A single tyrosine stood among three arginines in the site studied here, a patch of helix, strand and loop on the phage transcriptional regulator AlpA from the Terrabacteria group. The binder was an antibody Fv.

Target sequence, possibly one domain of the protein: MTAAQVPSSGQLLYTINDVTALTRISRSTIYEHIAAGRLKVVRIGRAVRITRGELERWISDLEERGGDDIA

Starting binder: VH: EVQLVESGGGLVQPGGSLRLSCAASEFTFSDYDMSWVRQAPGKGLEWVSVIYYSGSTYYADSVKGRFTISRDNSKNTLYLQMNSLRAEDTGVYYCAREGPYGLDYWGQGTLVTVSS VL: DIQMTQSPSSLSASVGDRVTITCQASQDIDYGLNWYQQKPGKAPKLLIFDADILMTGVPSRFSASGSGTDFTFTISSLQPEDIATYYCHQDYDDIMTFGQGTRLEIK

In silico complex, binder last:
Amino acid sequence: MTAAQVPSSGQLLYTINDVTALTRISRSTIYEHIAAGRLKVVRIGRAVRITRGELERWISDLEERGGDDIA
Amino acid sequence: EVQLVESGGGLVQPGGSLRLSCAASEFTFSDYDMSWVRQAPGKGLEWVSVIYYSGSTYYADSVKGRFTISRDNSKNTLYLQMNSLRAEDTGVYYCAREGPYGLDYWGQGTLVTVSS
Amino acid sequence: DIQMTQSPSSLSASVGDRVTITCQASQDIDYGLNWYQQKPGKAPKLLIFDADILMTGVPSRFSASGSGTDFTFTISSLQPEDIATYYCHQDYDDIMTFGQGTRLEIK
């Protein structure tokens, strides 16, 4: 049984560090996806956040590509 | 490529006023936060002010109450109104874009000299 | 305001040397620290953001590390074109601050 999933919560916005913890994908790789336009972020003052909806879309996109080369 | 062009620098006496402009192009200006950063001759960088895309503003203590940052999104232009200028305000003033990666694009700078 | 203490203020090194510059924040800024290079007469250039991530096109001899209050910037093998002043900068807070800079020269 996979225990890597975040418990169901009301959290609507995720930090880059939250996404790293949830996915085990490094901050550097997450920023590469942001730069390539594959993962959208929002800015609230100095805060960089990923919405729950965008995170779910991004994870689904990764699953559908079957581990496509991201280079 | 993103371009930022400052203008409006020059020689001004202490107590005087000056307005700097920064013309932005090649990106959606209204989506980005913008900063002014200055550098006195032979000295380090000093952050001056930021204006967020929402319109919220913040200032370094050294300029608060004397400088006003503003933007006109219809003209893709950032402004810095500088009042009650002092000799220590002398320096090169840079316009810089706040990207997701820090201050990712900078203008060439415009020189402000405050001297009697 | 968050104060950034950068060390050393100047540094002279030979081509091929490893160069290390440090930056200390007066409070925890998580990963909210960037590194800039400024060559004489030019605008600063962003090299490293979010404490340790290189901008596209920055040579791999540049690296950085740290989080919280203590940050390190390294040039693994100094090149002549690396003559510049280097700045750390925190953008964690709405009121941003730069370190005082490190002037790097080649012996």

All structures and shifts in binding came from computation, and none was measured. Binder residues are marked HC (heavy chain) or LC (light chain) and numbered sequentially along each chain; unmarked residues belong to the target. Each mutant was built on the best design so far, called the reference, and compared with it.

## Mutant 1: LC Y31R + LC Y92K

LC Y31R + LC Y92K was predicted to enhance affinity. The starting design had no reliable placement on the target, whereas this mutant settled into one. In CDR-L1, LC R31 lay against target R27 despite their shared positive charge, and in CDR-L3, LC K92 only grazed R46. These contacts did not readily explain the gain, and neither change was tested alone. The pair became the reference.

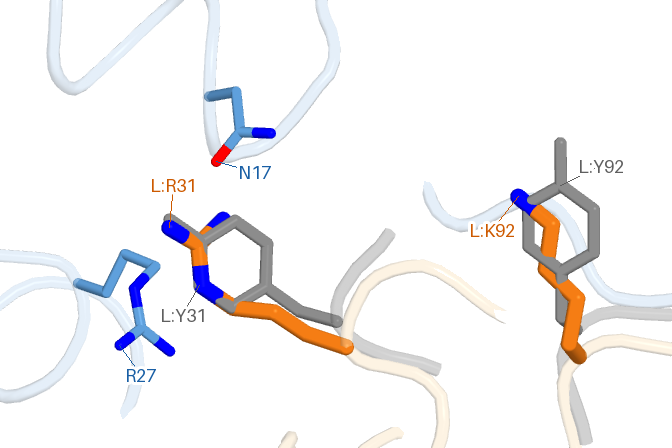
LC Y31R + LC Y92K is shown with target N17 and R27, with old side chains in gray, new ones in orange and target residues in blue. Dashes in these pictures mark polar contacts in a single prediction; only those that persist from model to model count as bonds in the text.

## Mutant 2: HC P100R + LC F49N

The binder with HC P100R + LC F49N was expected to bind far less avidly than the reference. HC P100 in CDR-H3 had lightly brushed target Y31, I34 and R43, while the framework residue LC F49 had rested on target Y31. The mutant could no longer be placed with confidence. A positive charge near R43, the loss of an aromatic partner for target Y31, or both may have been responsible. The reference stood.

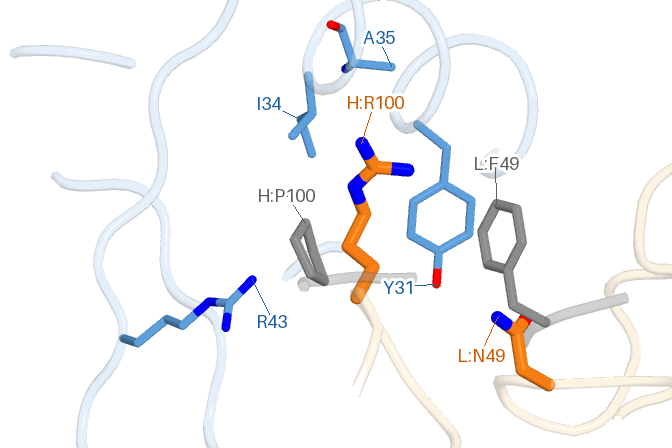
HC P100R + LC F49N is shown with target Y31, I34, A35 and R43.

## Mutant 3: HC D33N

The computed verdict on HC D33N was reduced binding. The CDR-H1 aspartate had formed a salt bridge with target R43; the neutral asparagine hydrogen-bonded to the G45 backbone instead. The LC D93 backbone gained a hydrogen bond to R46, but HC Y101 lost its packing on A35 and its hydrogen bonds to the backbone of target Y31 and A35. The small amide apparently offered too little in exchange, and it was dropped.

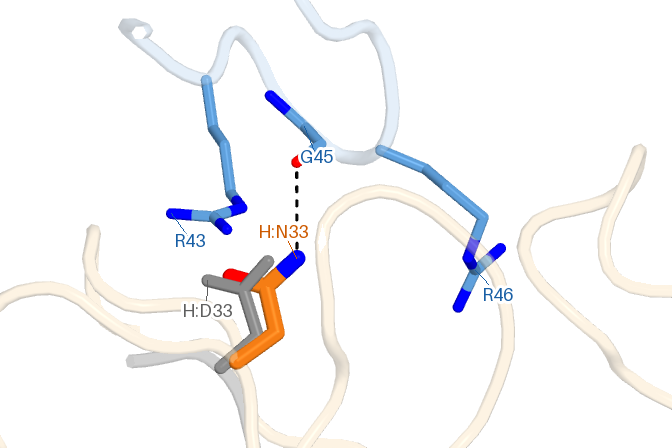
HC D33N is shown with target R43, G45 and R46.

## Mutant 4: HC E98A

HC E98A was flagged for a possible loss of affinity. The CDR-H3 glutamate had formed salt bridges with target R43 and R46 and leaned against R46, which alanine scarcely reached. The HC G99 backbone switched its hydrogen bond from R43 to R46, the HC D31 backbone picked up R43, and LC D91 packed against R46. These adjustments probably could not replace a negative charge serving both arginines. The glutamate stayed.

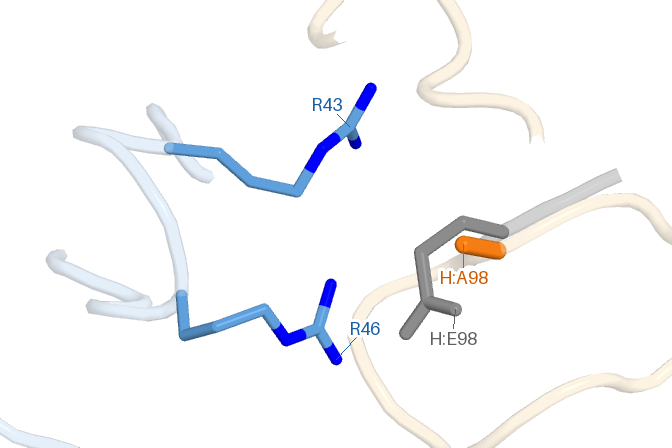
HC E98A is shown with target R43 and R46.

## Mutant 5: HC E98K

Once HC E98K was made, the modelled interaction was severely undermined. The salt bridges to target R43 and R46 gave way to a complex with no dependable arrangement. Alanine had merely removed the charge, whereas lysine reversed it, so repulsion from the arginines was the likely reason for the larger loss. The reference was retained.

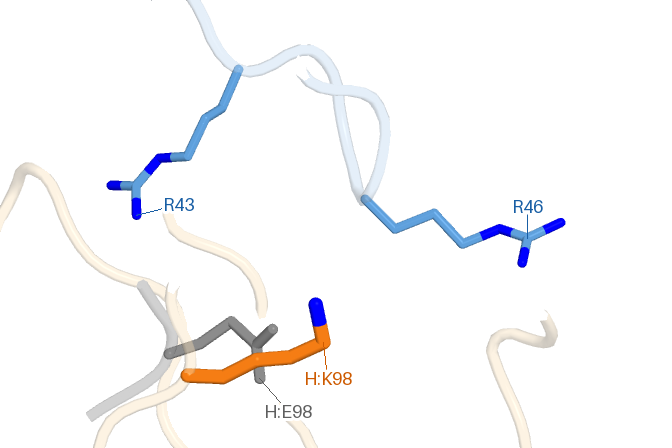
HC E98K is shown with target R43 and R46.

## Mutant 6: HC P100V

The HC P100V mutant's predicted affinity increased. Where proline had only skimmed target Y31, I34 and R43, valine packed against target Y31 and V48 and made a backbone hydrogen bond to R43. Valine has the backbone NH that proline lacks, and its branched, nonpolar side chain plausibly suited this hydrophobic patch. Next door, HC Y101 gained contact with V48 while giving up its packing on A35 and its hydrogen bonds to the helix backbone. This mutant became the reference.

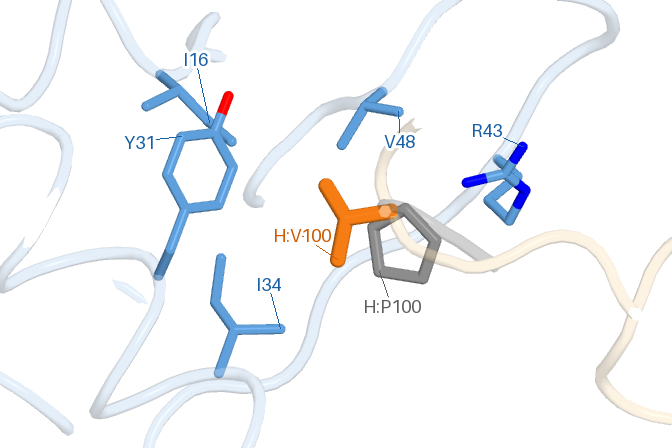
HC P100V is shown with target I16, Y31, I34, R43 and V48.

## Mutant 7: HC Y52N + LC F49L

In the modelled complex, HC Y52N + LC F49L was strongly affinity-reducing. The CDR-H2 tyrosine had covered target G45 and R46, but asparagine held no lasting contact. HC Y53 also came away from R43, although LC D94 gained packing on R46. Since LC L49 still met target Y31 as phenylalanine had, suspicion fell mainly on the missing HC ring, without proof from this pair. Neither change was kept.

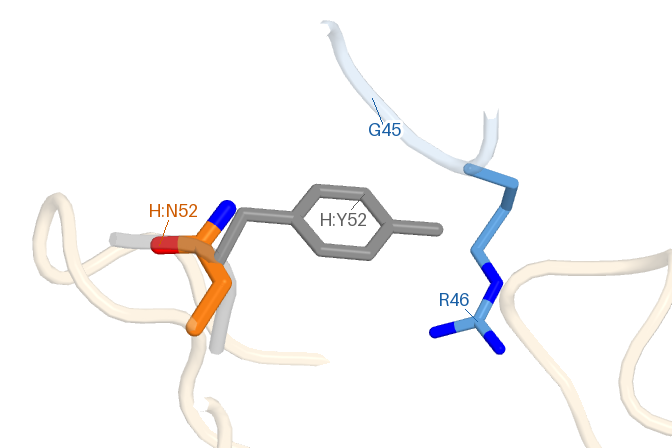
HC Y52N is shown with target G45 and R46.

## Mutant 8: HC Y52H

With HC Y52H, the binder was expected to hold the target less avidly than the reference. Histidine made only glancing contact with G45 and lost the tyrosine's packing on R46, against which LC D94 now settled. Glycine leaves the backbone exposed for a flat ring to lie on, and the smaller imidazole seemed too short to cover it well. Tyrosine was retained.

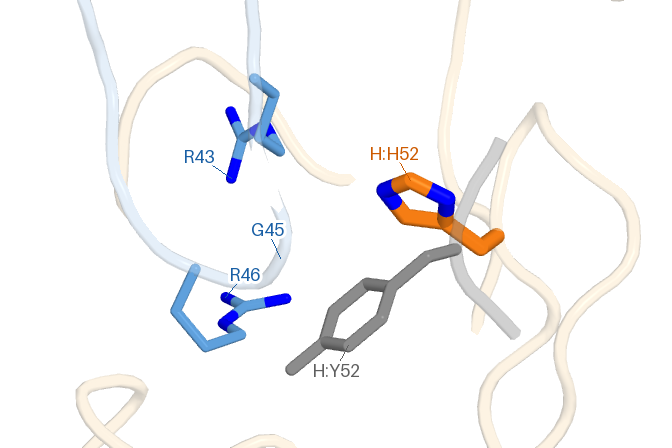
HC Y52H is shown with target R43, G45 and R46.

## Mutant 9: HC D33Y + HC Y101F

The predicted verdict on HC D33Y + HC Y101F was improved binding. HC Y33 traded the aspartate's salt bridge for packing against target R43 and a hydrogen bond to the G45 backbone. Asparagine had also reached that backbone, so the ring lying along the arginine may have been the useful addition. HC F101 kept the tyrosine's contacts with target Y31 and V48, suggesting that its hydroxyl was dispensable.

Elsewhere, the LC D50 backbone gained a hydrogen bond to R27 and LC D94 packed on R46, while HC Y52 lost its packing on R46 and HC V100 its backbone bond to R43. The credit could not be divided between the changes, and both entered the reference.

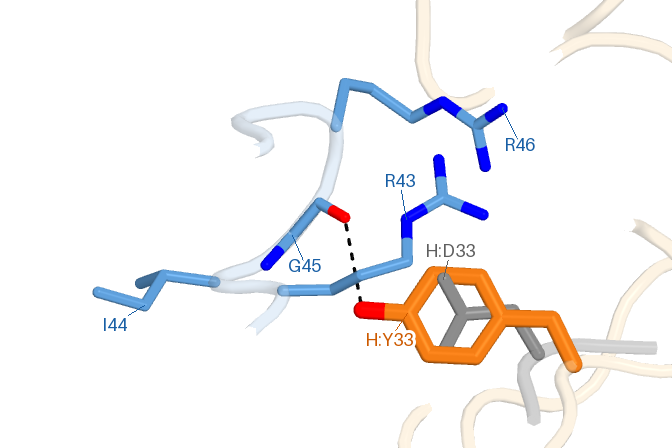
HC D33Y is shown with target R43, I44, G45 and R46.

## Mutant 10: HC Y33R + HC F101W

HC Y33R + HC F101W raised a flag for a large predicted loss of affinity. HC R33 preserved the packing on target R43 and the hydrogen bond to the G45 backbone, but brought positive charge close to R43 and R46. The bulkier HC W101 stayed on target Y31 and exchanged V48 for I34. Repulsion was a plausible cause, though a poor tryptophan fit could not be excluded. Both changes were discarded.

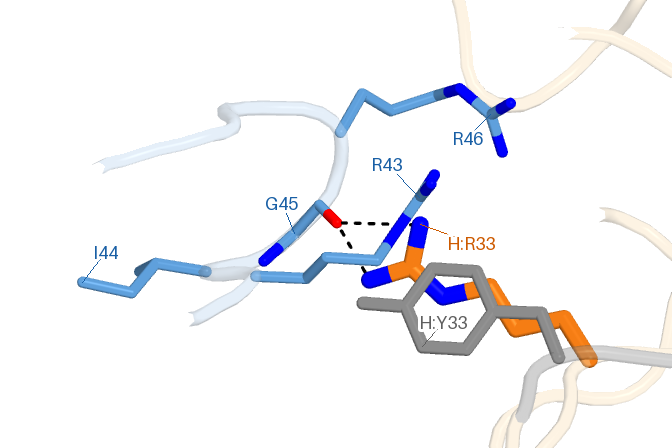
HC Y33R is shown with target R43, I44, G45 and R46.

## Mutant 11: LC D50N + LC I53S

With LC D50N + LC I53S in CDR-L2, the computed interaction was weakened. LC D50 had held target R27 through a salt bridge and a backbone hydrogen bond, and had both packed against and hydrogen-bonded to target Y31. Asparagine kept only that last bond. LC I53 had spanned target R27, S28 and Y31, whereas serine reached only the tyrosine. The salt bridge from LC D52 to R27 also disappeared. Together the changes seemed to loosen the loop's grip on this arginine, and the reference stood.

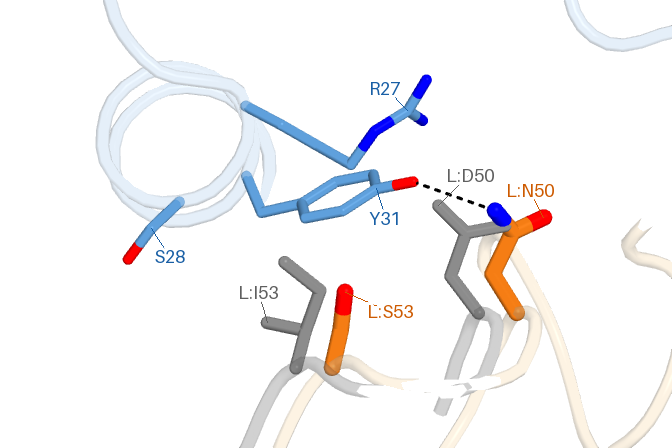
LC D50N + LC I53S is shown with target R27, S28 and Y31.

## Mutant 12: HC Y33F + LC D91Y

The predicted affinity of HC Y33F + LC D91Y decreased. HC F33 lay against target R43 and G45 but had no hydroxyl to bond to the G45 backbone. In CDR-L3, LC Y91 packed on R46 in place of the aspartate's backbone hydrogen bond, also removing a nearby negative charge.

R46 gained packing from HC Y52 and backbone bonds from LC D93 and LC D94, but lost packing from LC D94. HC V100 left I34, and LC D50 lost its hydrogen bond to target Y31. Either change could have caused the decline, and neither was carried forward.

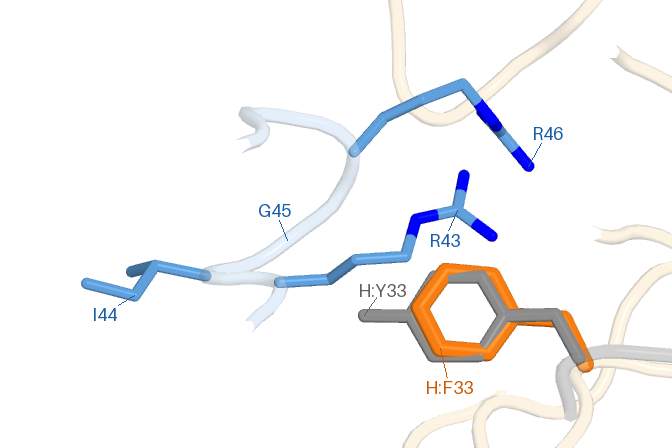
HC Y33F is shown with target R43, I44, G45 and R46.

## Mutant 13: HC Y52T

HC Y52T was predicted to be a sharply affinity-reducing change. In this reference the tyrosine had packed on target G45 and hydrogen-bonded to R46, while threonine kept no stable contact. R46 gained a salt bridge from LC D94 and a backbone bond from LC D93 but lost the one from LC D91. HC V100 also parted from I34, and LC I53 from S28. As with asparagine and histidine, a shorter side chain apparently could not match the tyrosine's reach, so HC Y52 stayed.

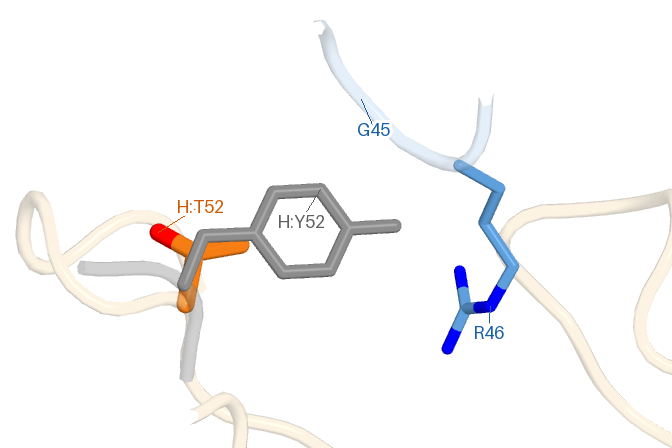
HC Y52T is shown with target G45 and R46.

## Mutant 14: HC G99S

The binder with HC G99S was expected to bind more avidly than the reference. Serine made the same backbone hydrogen bond to target R43 as glycine had. LC M96 gained packing on R46, while HC V100 lost contact with I34 and LC D50 lost its hydrogen bond to target Y31. The contacts offered no clear explanation, though serine may have steadied CDR-H3 by restricting its backbone. This mutant became the reference.

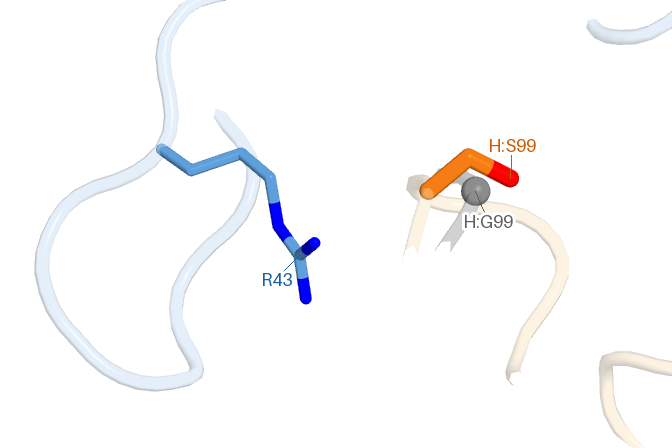
HC G99S is shown with target R43.

## Mutant 15: HC E98D

The computed verdict on HC E98D was essentially unchanged binding. Aspartate kept the salt bridges with target R43 and R46 and the backbone hydrogen bond to R43, but not the glutamate's packing on R43. HC S99 lost its backbone bond to R43, and HC Y52 replaced LC D94 in packing against R46. Set beside alanine and lysine, this suggested that negative charge mattered more than length here. The reference kept its glutamate.

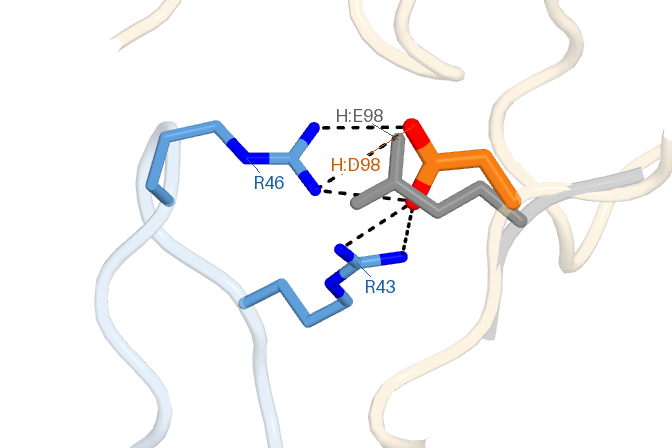
HC E98D is shown with target R43 and R46.

## Mutant 16: LC D93S + LC M96Q

LC D93S + LC M96Q was flagged as probably making little difference to predicted affinity. LC S93, like the aspartate, sat at the fringe of target R46, and LC Q96 only brushed the arginine that methionine had packed against. Neither original side chain appeared essential. The pair was not adopted.

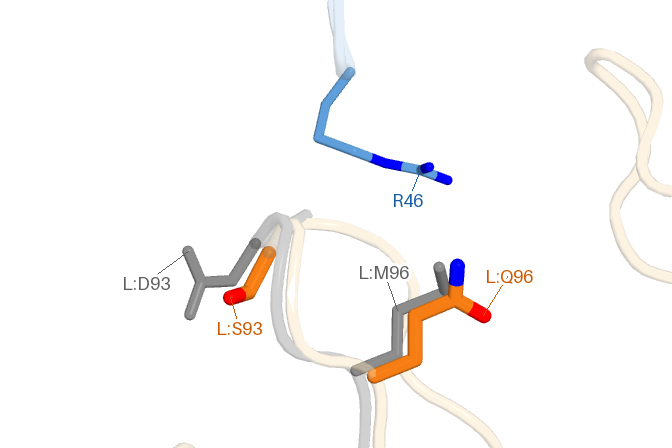
LC D93S + LC M96Q is shown with target R46.

## Mutant 17: HC S54D + LC D93S

Once HC S54D + LC D93S was made, the modelled interaction was preserved at about the reference level. Neither serine nor aspartate at HC 54 in CDR-H2 engaged the target consistently, and LC 93 remained marginal to R46. Moving a negative charge between such peripheral positions seemed to matter little. The reference was left as it was.

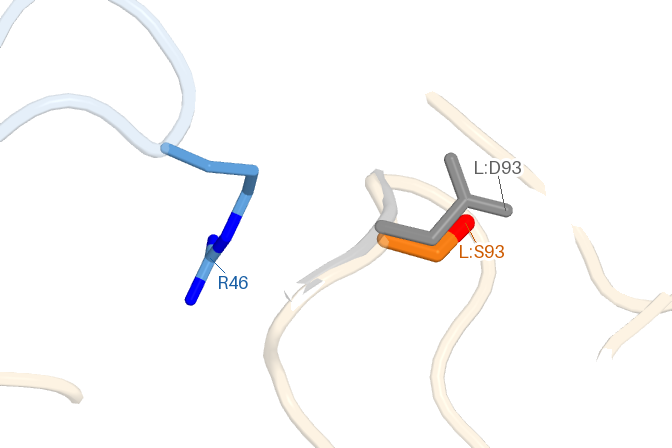
LC D93S is shown with target R46.

## The best design

Mutant 14 was the best overall, carrying HC D33Y + HC G99S + HC P100V + HC Y101F and LC Y31R + LC Y92K. It was predicted to bind far better than the starting design, with a confidently modelled interface.

Final binder: VH: EVQLVESGGGLVQPGGSLRLSCAASEFTFSDYYMSWVRQAPGKGLEWVSVIYYSGSTYYADSVKGRFTISRDNSKNTLYLQMNSLRAEDTGVYYCARESVFGLDYWGQGTLVTVSS VL: DIQMTQSPSSLSASVGDRVTITCQASQDIDRGLNWYQQKPGKAPKLLIFDADILMTGVPSRFSASGSGTDFTFTISSLQPEDIATYYCHQDKDDIMTFGQGTRLEIK

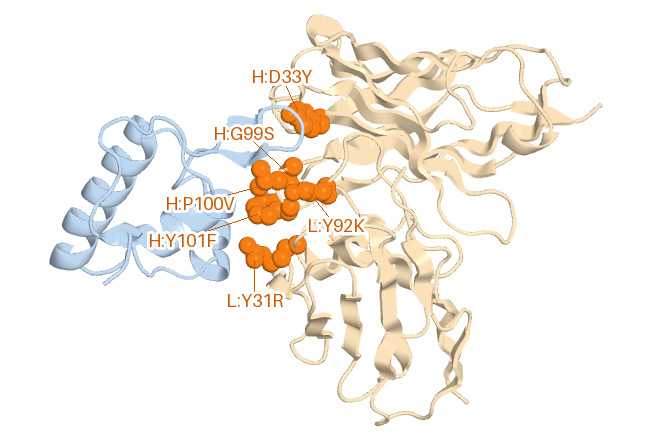
The whole final complex is shown with the target in pale blue, the binder in pale orange and the side chains that differ from the start as orange spheres.

## What the predictions favored

Around target R43, G45 and R46, the predictions favored a well-placed acid flanked by tyrosines. HC 98 needed a negative charge to bridge the arginines, with glutamate and aspartate about equal. Tyrosine at HC 52 outdid every replacement tried, covering G45 and bonding to R46. Tyrosine at HC 33 lay on R43 and bonded to the G45 backbone, though it was only tested alongside other changes. HC Y53 added to the hold on R43, and serine was preferred to glycine at HC 99.

The patch of target Y31, I34, A35 and V48 appeared to suit nonpolar side chains: valine at HC 100, with phenylalanine at HC 101 and LC 49. Target R27 was held by the acids LC D50 and LC D52 and the packing of LC I53. LC R31 also rested there and hydrogen-bonded to N17, so like charge was not excluded everywhere. HC 54, LC 93 and LC 96 tolerated the substitutions tried.

The predictions argued against shrinking HC Y52, removing the charge at HC 98, swapping the HC 33 aspartate for a small amide, or stripping CDR-L2 of charge and bulk together. They weighed especially against positive charge near R43 and R46 from HC 33, HC 98 or HC 100, although only at HC 98 was that change tested alone.